Researcher: The binder covers a largely hydrophobic surface of helices, loops and an exposed strand on a DUF6471 domain-containing protein from Oxalobacteraceae.

The target is MNRRSQASEAVDWHKEANRLLRAEMVRRGVTIEQLAQQLGSMGFVESPKSLAVKVSRGKFQLAFFLQCMSAMDVDMLTVQPPRLAVGSGG

The starting 68-residue minibinder is SSFSENELLEQLPPILLRAAYRAAGGPLEINLEKAIRRFMERAAANPGKSAEEIFDEVMRELAEEQAQ

In silico complex, binder last:
């Protein structure tokens, strides 16, 4: 097992999926209501309340994640390792 | 069939992200449509491979292509 595999086992990847979805919403200035409206226009009807719960829970299906990215016109997603606690380097 | 199909499908976002992290030593820019298309094609051709195995392969390929 290499270093990246060991570090990745320490990460809560559900929390990372939530963080990425929320970060993209902030980056694009999209509110929960706007996201629900856009998803609805794509045929994926969901109330703003239900959507808010899904986004905040962080355990969502890949299809849901991709639909949200499509609704925000995200075609390129930057994924980077979550920051882990490290000693001060000076 | 899985009796917890919803839970299984909820495992795919973390699997994808973990695979991307493993494939790159730094940030990886992922074309989502390309990644999903390759995943779907590979899964259909390889019913015995797990989603994690397939995403690991796909992300490694994308990382190599980005480095070129």
């Amino acid at each position: 097992m290499n270093r990246r595999s060991q570090a990745s086992e320490a990460v809560d990847w559900h929390k990372e999926a939530n963080r990425l979805l929320r970060a993209e919403m902030v980056r694009r200035g999209v509110t929960i209501e706007q996201l629900a409206q856009q998803l609805g226009s794509m045929g994926f009807v969901e109330s703003p309340k239900s959507l808010a719960v899904k986004v905040s829970r962080g355990k969502f299906q890949l299809a849901f994640f991709l639909q949200c990215m499509s609704a925000m016109d995200v075609d390129m997603l930057t994924v980077q390792p979550p920051r882990l606690a490290v000693g001060s380097g000076g | 069939s899985s009796f917890s199909e919803n839970e299984l499908l909820e495992q795919l976002p973390p699997i994808l992200l973990r695979a991307a992290y493993r494939a790159a030593g730094g940030p990886l820019e992922i074309n989502l449509e390309k990644a999903i298309r390759r995943f779907m094609e590979r899964a259909a051709a390889n019913p015995g491979k797990s989603a994690e195995e397939i995403f690991d392969e796909v992300m490694r390929e994308l990382a190599e292509e980005q480095a070129q």

Modeller: All structures and binding effects here are computed, with no experimental test behind them. Each variant mutates the reference, the best binder so far.

Researcher: Which is predicted to bind more tightly, L16M+K49L or the reference?

Modeller: The variant, which becomes the reference. In the binder's second helix, L16 only grazes target L62, whereas methionine lies against L62 and F65. Loop position 49 makes no lasting contact either way. Better hydrophobic filling is plausible, though neither mutation is isolated.

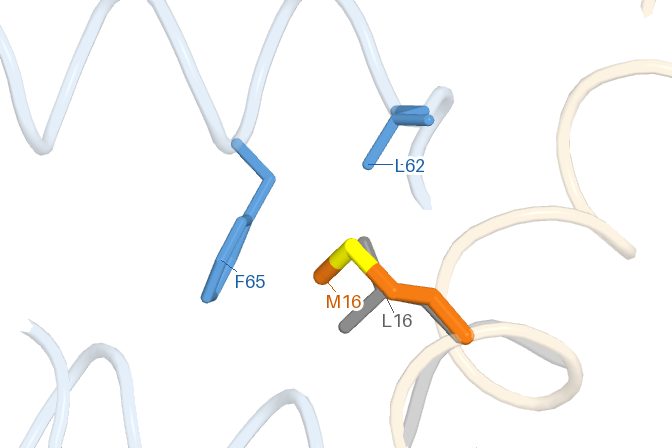
L16M beside target L62 and F65, with the old side chain gray, the new orange and target residues blue. Here and below, any dashes link polar atoms that lie close in one sampled model; the discussion ignores those that don't recur across predictions.

Researcher: Is Y21K a weaker or stronger partner?

Modeller: Far weaker, in the prediction. The second-helix tyrosine nestles among target S8, W13, P81 and P82, and lysine leaves no reliable bound structure. A charged chain probably cannot replace that broad ring.

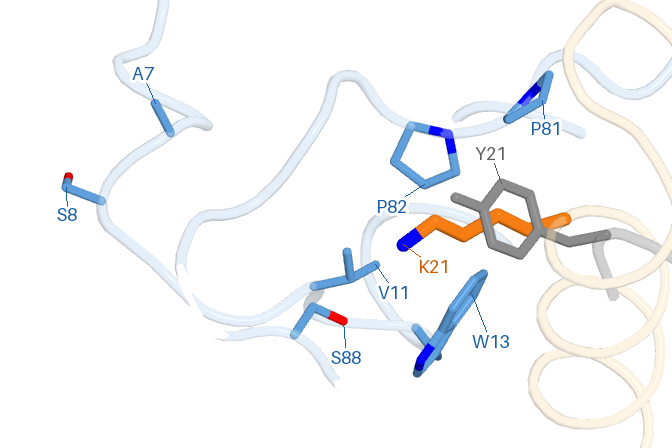
Y21K near target S8, W13, P81 and P82.

Researcher: Is binding impaired by E10P+E29N?

Modeller: Yes, severely, the prediction suggests, with no dependable binding mode. First-helix E10 forms a salt bridge with target R57, while strand residue E29 skims target M76 to T78. Proline removes the charge and may distort the helix, but either mutation could be responsible.

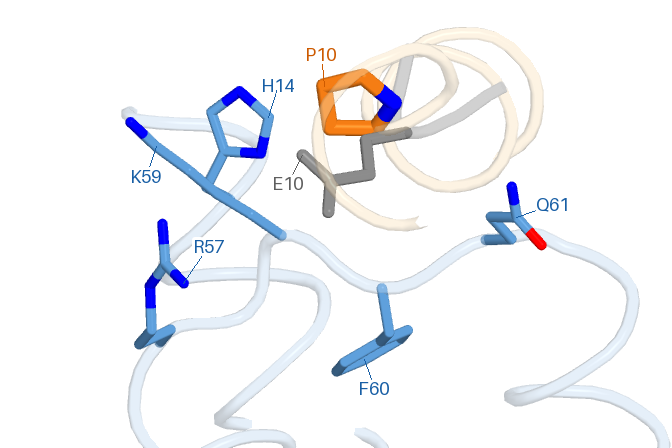
E10P near target R57, K59, F60 and Q61.

Researcher: How does E10M+G26Y compare with the reference?

Modeller: The reference should bind far more tightly. Methionine keeps the contacts with target K59 to Q61 but loses the salt bridge. Tyrosine, like the loop glycine, only brushes target V79 and P81. Lost charge or loop strain could be the cause.

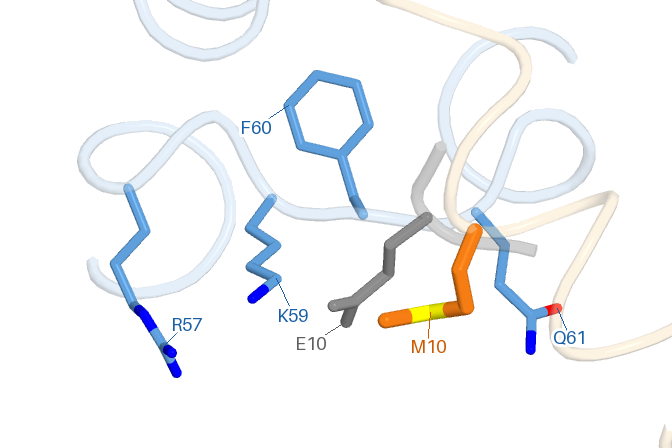
E10M near target R57, K59, F60 and Q61.

Researcher: Does N31Q come out weaker or stronger?

Modeller: Much weaker, as modelled. N31, on the binder's strand, rests against target M76, and glutamine gives no credible complex. That contact doesn't explain why one extra methylene matters so much.

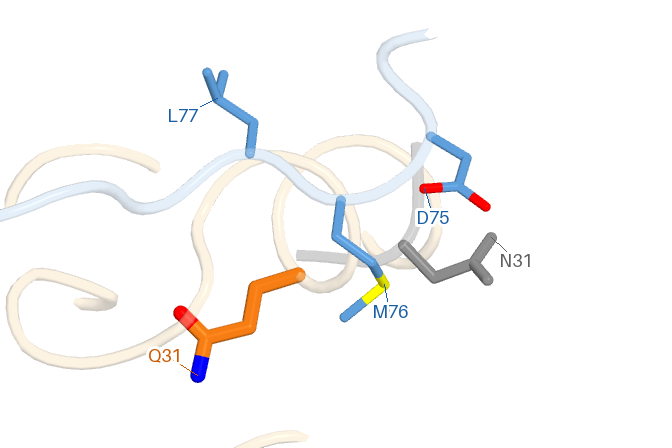
N31Q, laid onto the earlier design's pose, near target D75, M76 and L77.

Researcher: Does L8V+P13A impair binding?

Modeller: No, predicted binding improves, and both mutations are kept. V8 just reaches target L62. P13, starting the second helix, touches target F60 to L62; alanine touches F60 and F65 and hydrogen-bonds to the F60 backbone, probably through the amide hydrogen proline lacks. Binder L9 and E10 gain backbone bonds to target A63 and Q61, while binder N6 loses its Q61 bond. The credit belongs to the pair.

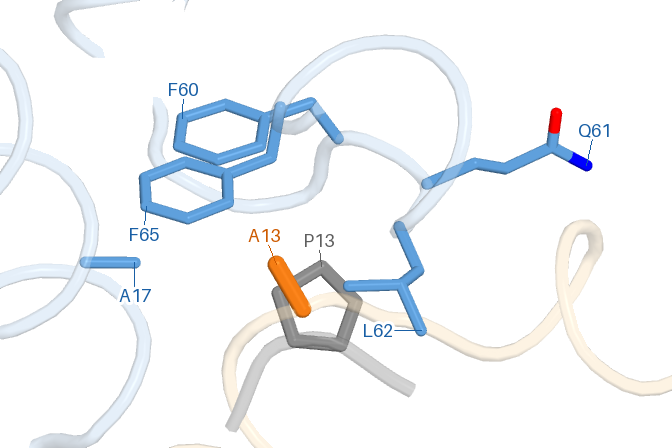
P13A near target F60, Q61, L62 and F65.

Researcher: Which binds more tightly, L32F+F55E or the reference?

Modeller: The reference, by a wide predicted margin; the variant finds no trustworthy placement. Third-helix L32 fits against target L66, M69 and L77, where phenylalanine may be too bulky. Fourth-helix F55 hardly reaches the target, but a charge there could disturb the binder's fold.

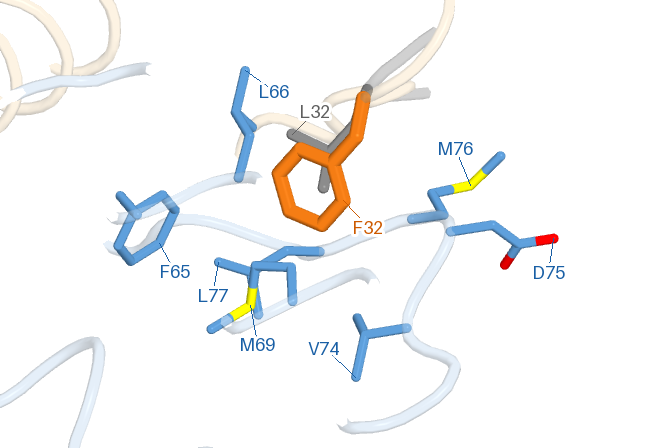
L32F among target L66, M69 and L77.

Researcher: Is R22Y weaker or stronger?

Modeller: Weaker, the modelling says. This second-helix position trades a backbone hydrogen bond with target R4 for one with S8, and adds contact with W13. However, binder L17 loses target W13 and V79, so the ring may displace more useful packing.

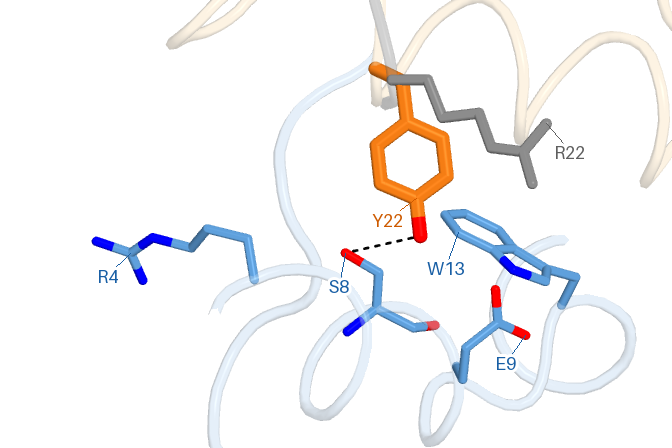
R22Y near target R4, S8 and W13.

Researcher: Does binding suffer with P14S?

Modeller: Yes, a large loss is predicted. Early in the second helix, proline contacts target W13, H14 and A17, while serine only hydrogen-bonds to H14. The backbone bonds from binder L9 and E10 vanish too, suggesting that proline steadies this region in this reference.

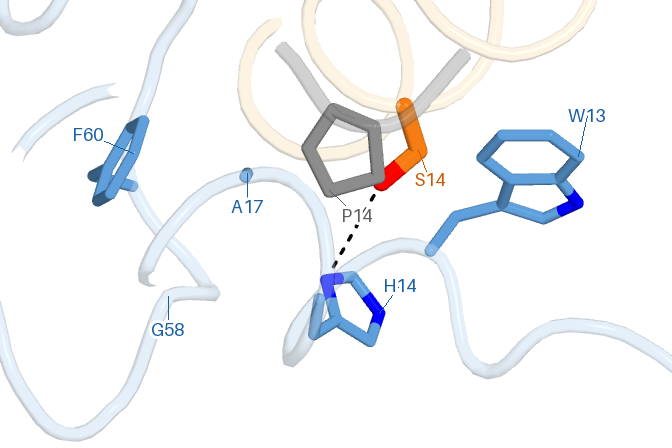
P14S near target W13, H14 and A17.

Researcher: How does L17I+N31D compare?

Modeller: The reference is expected to bind more tightly. In the second helix, isoleucine keeps target W13, A17 and L20 but swaps V79 for F65. D31 still touches target M76. The first helix's backbone bonds are lost, and either the new branching or the charge might be responsible.

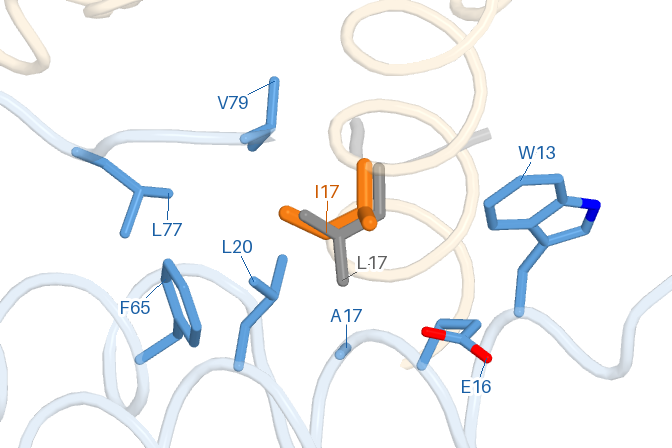
L17I among target W13, A17, L20, F65 and V79.

Researcher: Is E29T a weaker or stronger partner?

Modeller: Weaker, by prediction. Threonine keeps contact with target M76 and adds a hydrogen bond to T78. The first helix regains earlier contacts but loses its backbone bonds, a distant change that the local contacts don't explain.

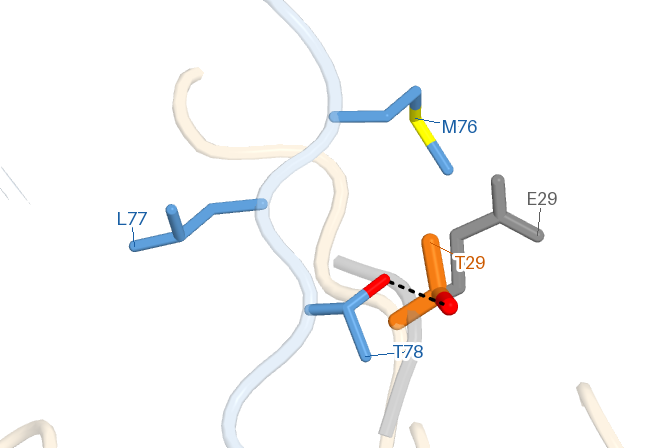
E29T beside target M76, L77 and T78.

Researcher: Is binding impaired by Y21F+L28R?

Modeller: Yes, heavily, the models suggest, with no convincing complex. Position 21 loses its hydroxyl beside target S8 and W13. Position 28, whose backbone pairs with target V79, gains a charge. Their effects can't be separated.

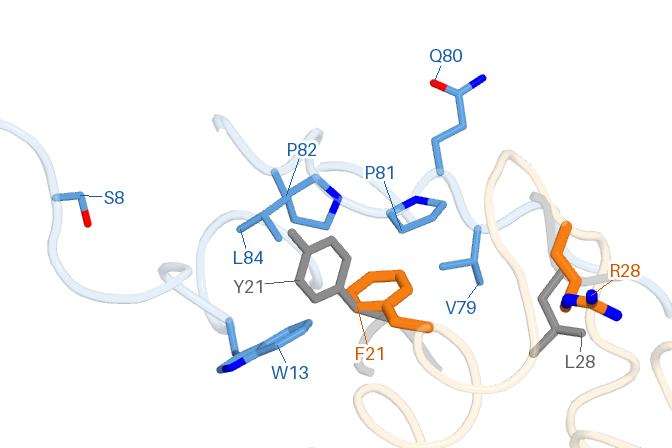
Y21F+L28R near target S8, W13, V79 and P81.

Researcher: Which holds the target more tightly, L12F or the reference?

Modeller: The reference, by far, in the prediction. L12, in the loop between the first two helices, skims target K59 to L62. Phenylalanine settles against L62, but binder L9 and E10 lose their backbone bonds, perhaps because the ring shifts the loop.

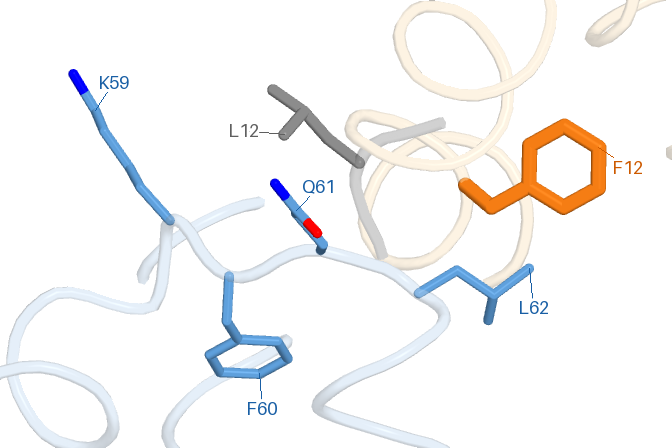
L12F near target K59, F60, Q61 and L62.

Researcher: And is L12P weaker or stronger?

Modeller: Stronger, as computed, so it becomes the reference. Proline itself hardly contacts the target, but binder R22 gains contact with target S5 and a hydrogen bond to S8, and binder F55 meets target L62. Proline may hold the loop in a favorable shape.

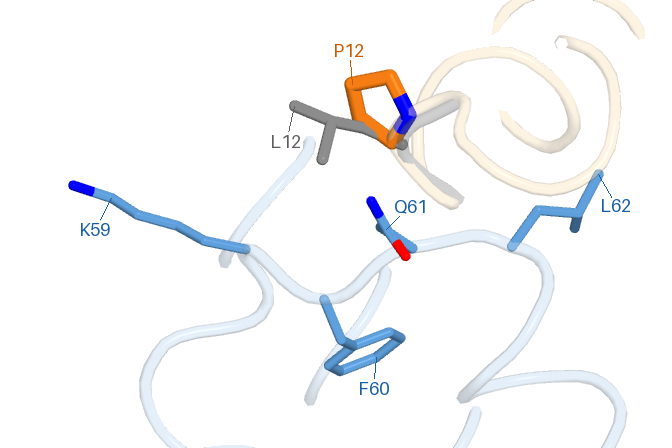
L12P near target F60, Q61 and L62.

Researcher: Is binding impaired by P14S on this reference?

Modeller: No, it is predicted to be enhanced, and serine stays. It retains only target W13 from proline's contacts, so the contacts don't explain the gain. The sole sequence difference from the earlier attempt is P12, which may now supply the rigidity that P14 provided.

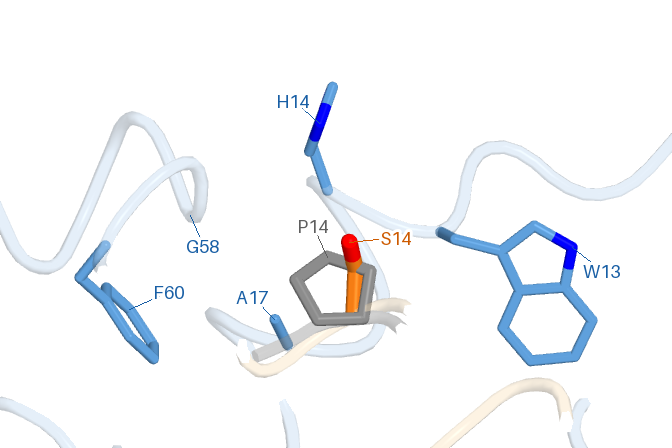
P14S beside target W13, H14 and A17.

Researcher: How does L17P+F55L compare with the reference?

Modeller: Predicted binding is far weaker, with no reliable arrangement. L17 sits against target W13, A17, L20 and V79, and F55 against target L62. A mid-helix proline is probably disruptive, though F55L may contribute.

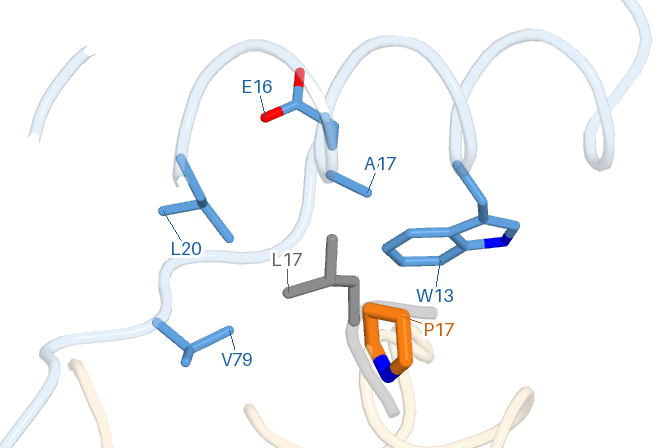
L17P among target W13, A17, L20 and V79.

Researcher: Is L9F+E10R weaker or stronger?

Modeller: Apparently neither, in the models, so the reference stands. F9 adds target L66 to leucine's contacts with L62 and A63, while binder L32 loses L66. Position 10 now bonds to target Q61 through its backbone, with no salt bridge, which may explain why reversing the charge is tolerated.

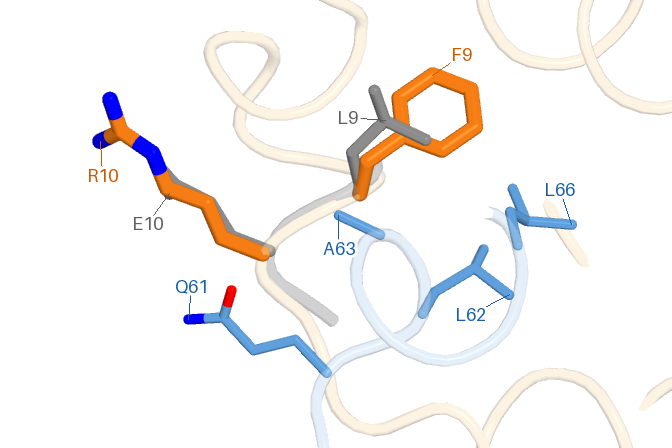
L9F+E10R near target Q61, L62, A63 and L66.

Researcher: Does E10D impair binding?

Modeller: No, predicted binding is preserved, and the reference is unchanged. Aspartate keeps the backbone bond to target Q61, which needs no particular side-chain length.

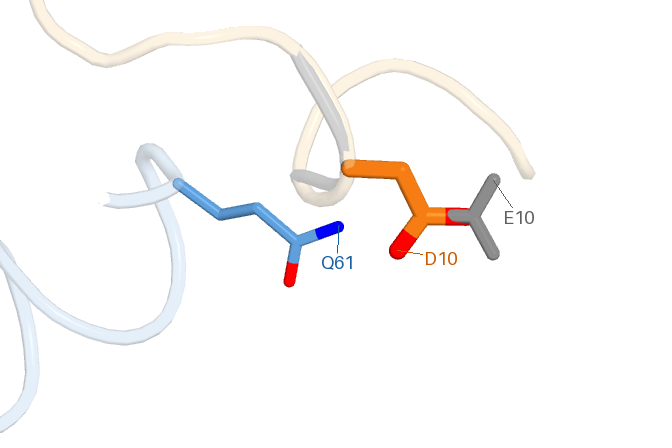
E10D beside target Q61.

Researcher: Which binds more tightly, A23L+E29N or the reference?

Modeller: The reference, by a large computed margin. Second-helix A23 grazes target R4, while leucine makes no lasting contact. N29 adds a hydrogen bond to target T78. These contacts don't explain the drop.

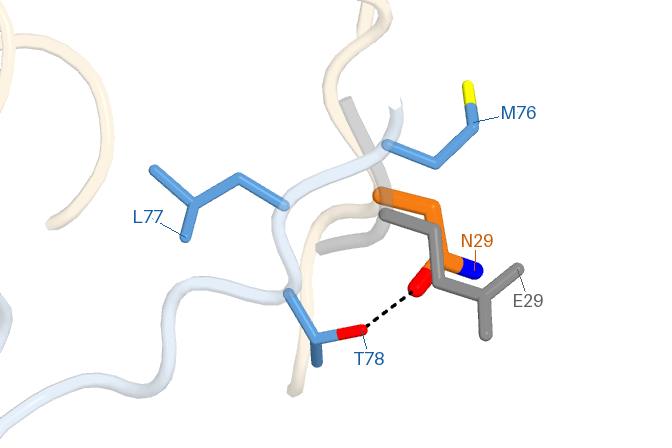
E29N beside target M76, L77 and T78.

Researcher: Which design is best overall?

Modeller: The one carrying L8V+L12P+P13A+P14S+L16M+K49L, predicted to bind far better than the start, with a confidently modelled interface.

Its sequence is SSFSENEVLEQPASIMLRAAYRAAGGPLEINLEKAIRRFMERAAANPGLSAEEIFDEVMRELAEEQAQ

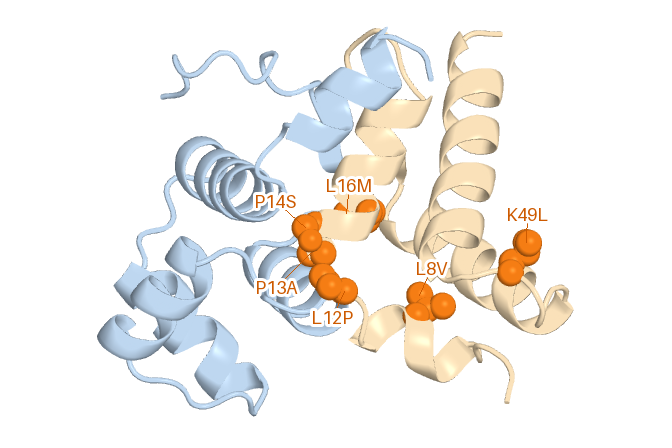
The final complex, with the target pale blue, the binder pale orange and side chains that differ from the start as orange spheres.

Researcher: What does this target want from a binder?

Modeller: The predictions favor hydrophobic side chains framed by backbone hydrogen bonds. Binder L9, M16, L32, I36 and F55 cover the target's L62 to M69 stretch, while binder L17 and aromatic Y21 flank target W13. Backbone bonds join binder 9, 10, 11 and 13 to target F60 through A63, and binder 28, 30 and 32 to target V79, L77 and D75.

They also favor proline at binder position 12, a small residue at 13, and serine at 14 only alongside P12. Position 10 tolerates either charge once its backbone makes the bond. They disfavor lysine at 21, aromatic rings at 12 or 22, and replacing E29 or N31. An added hydrogen bond is a poor bargain in these models when the existing backbone bonds are lost.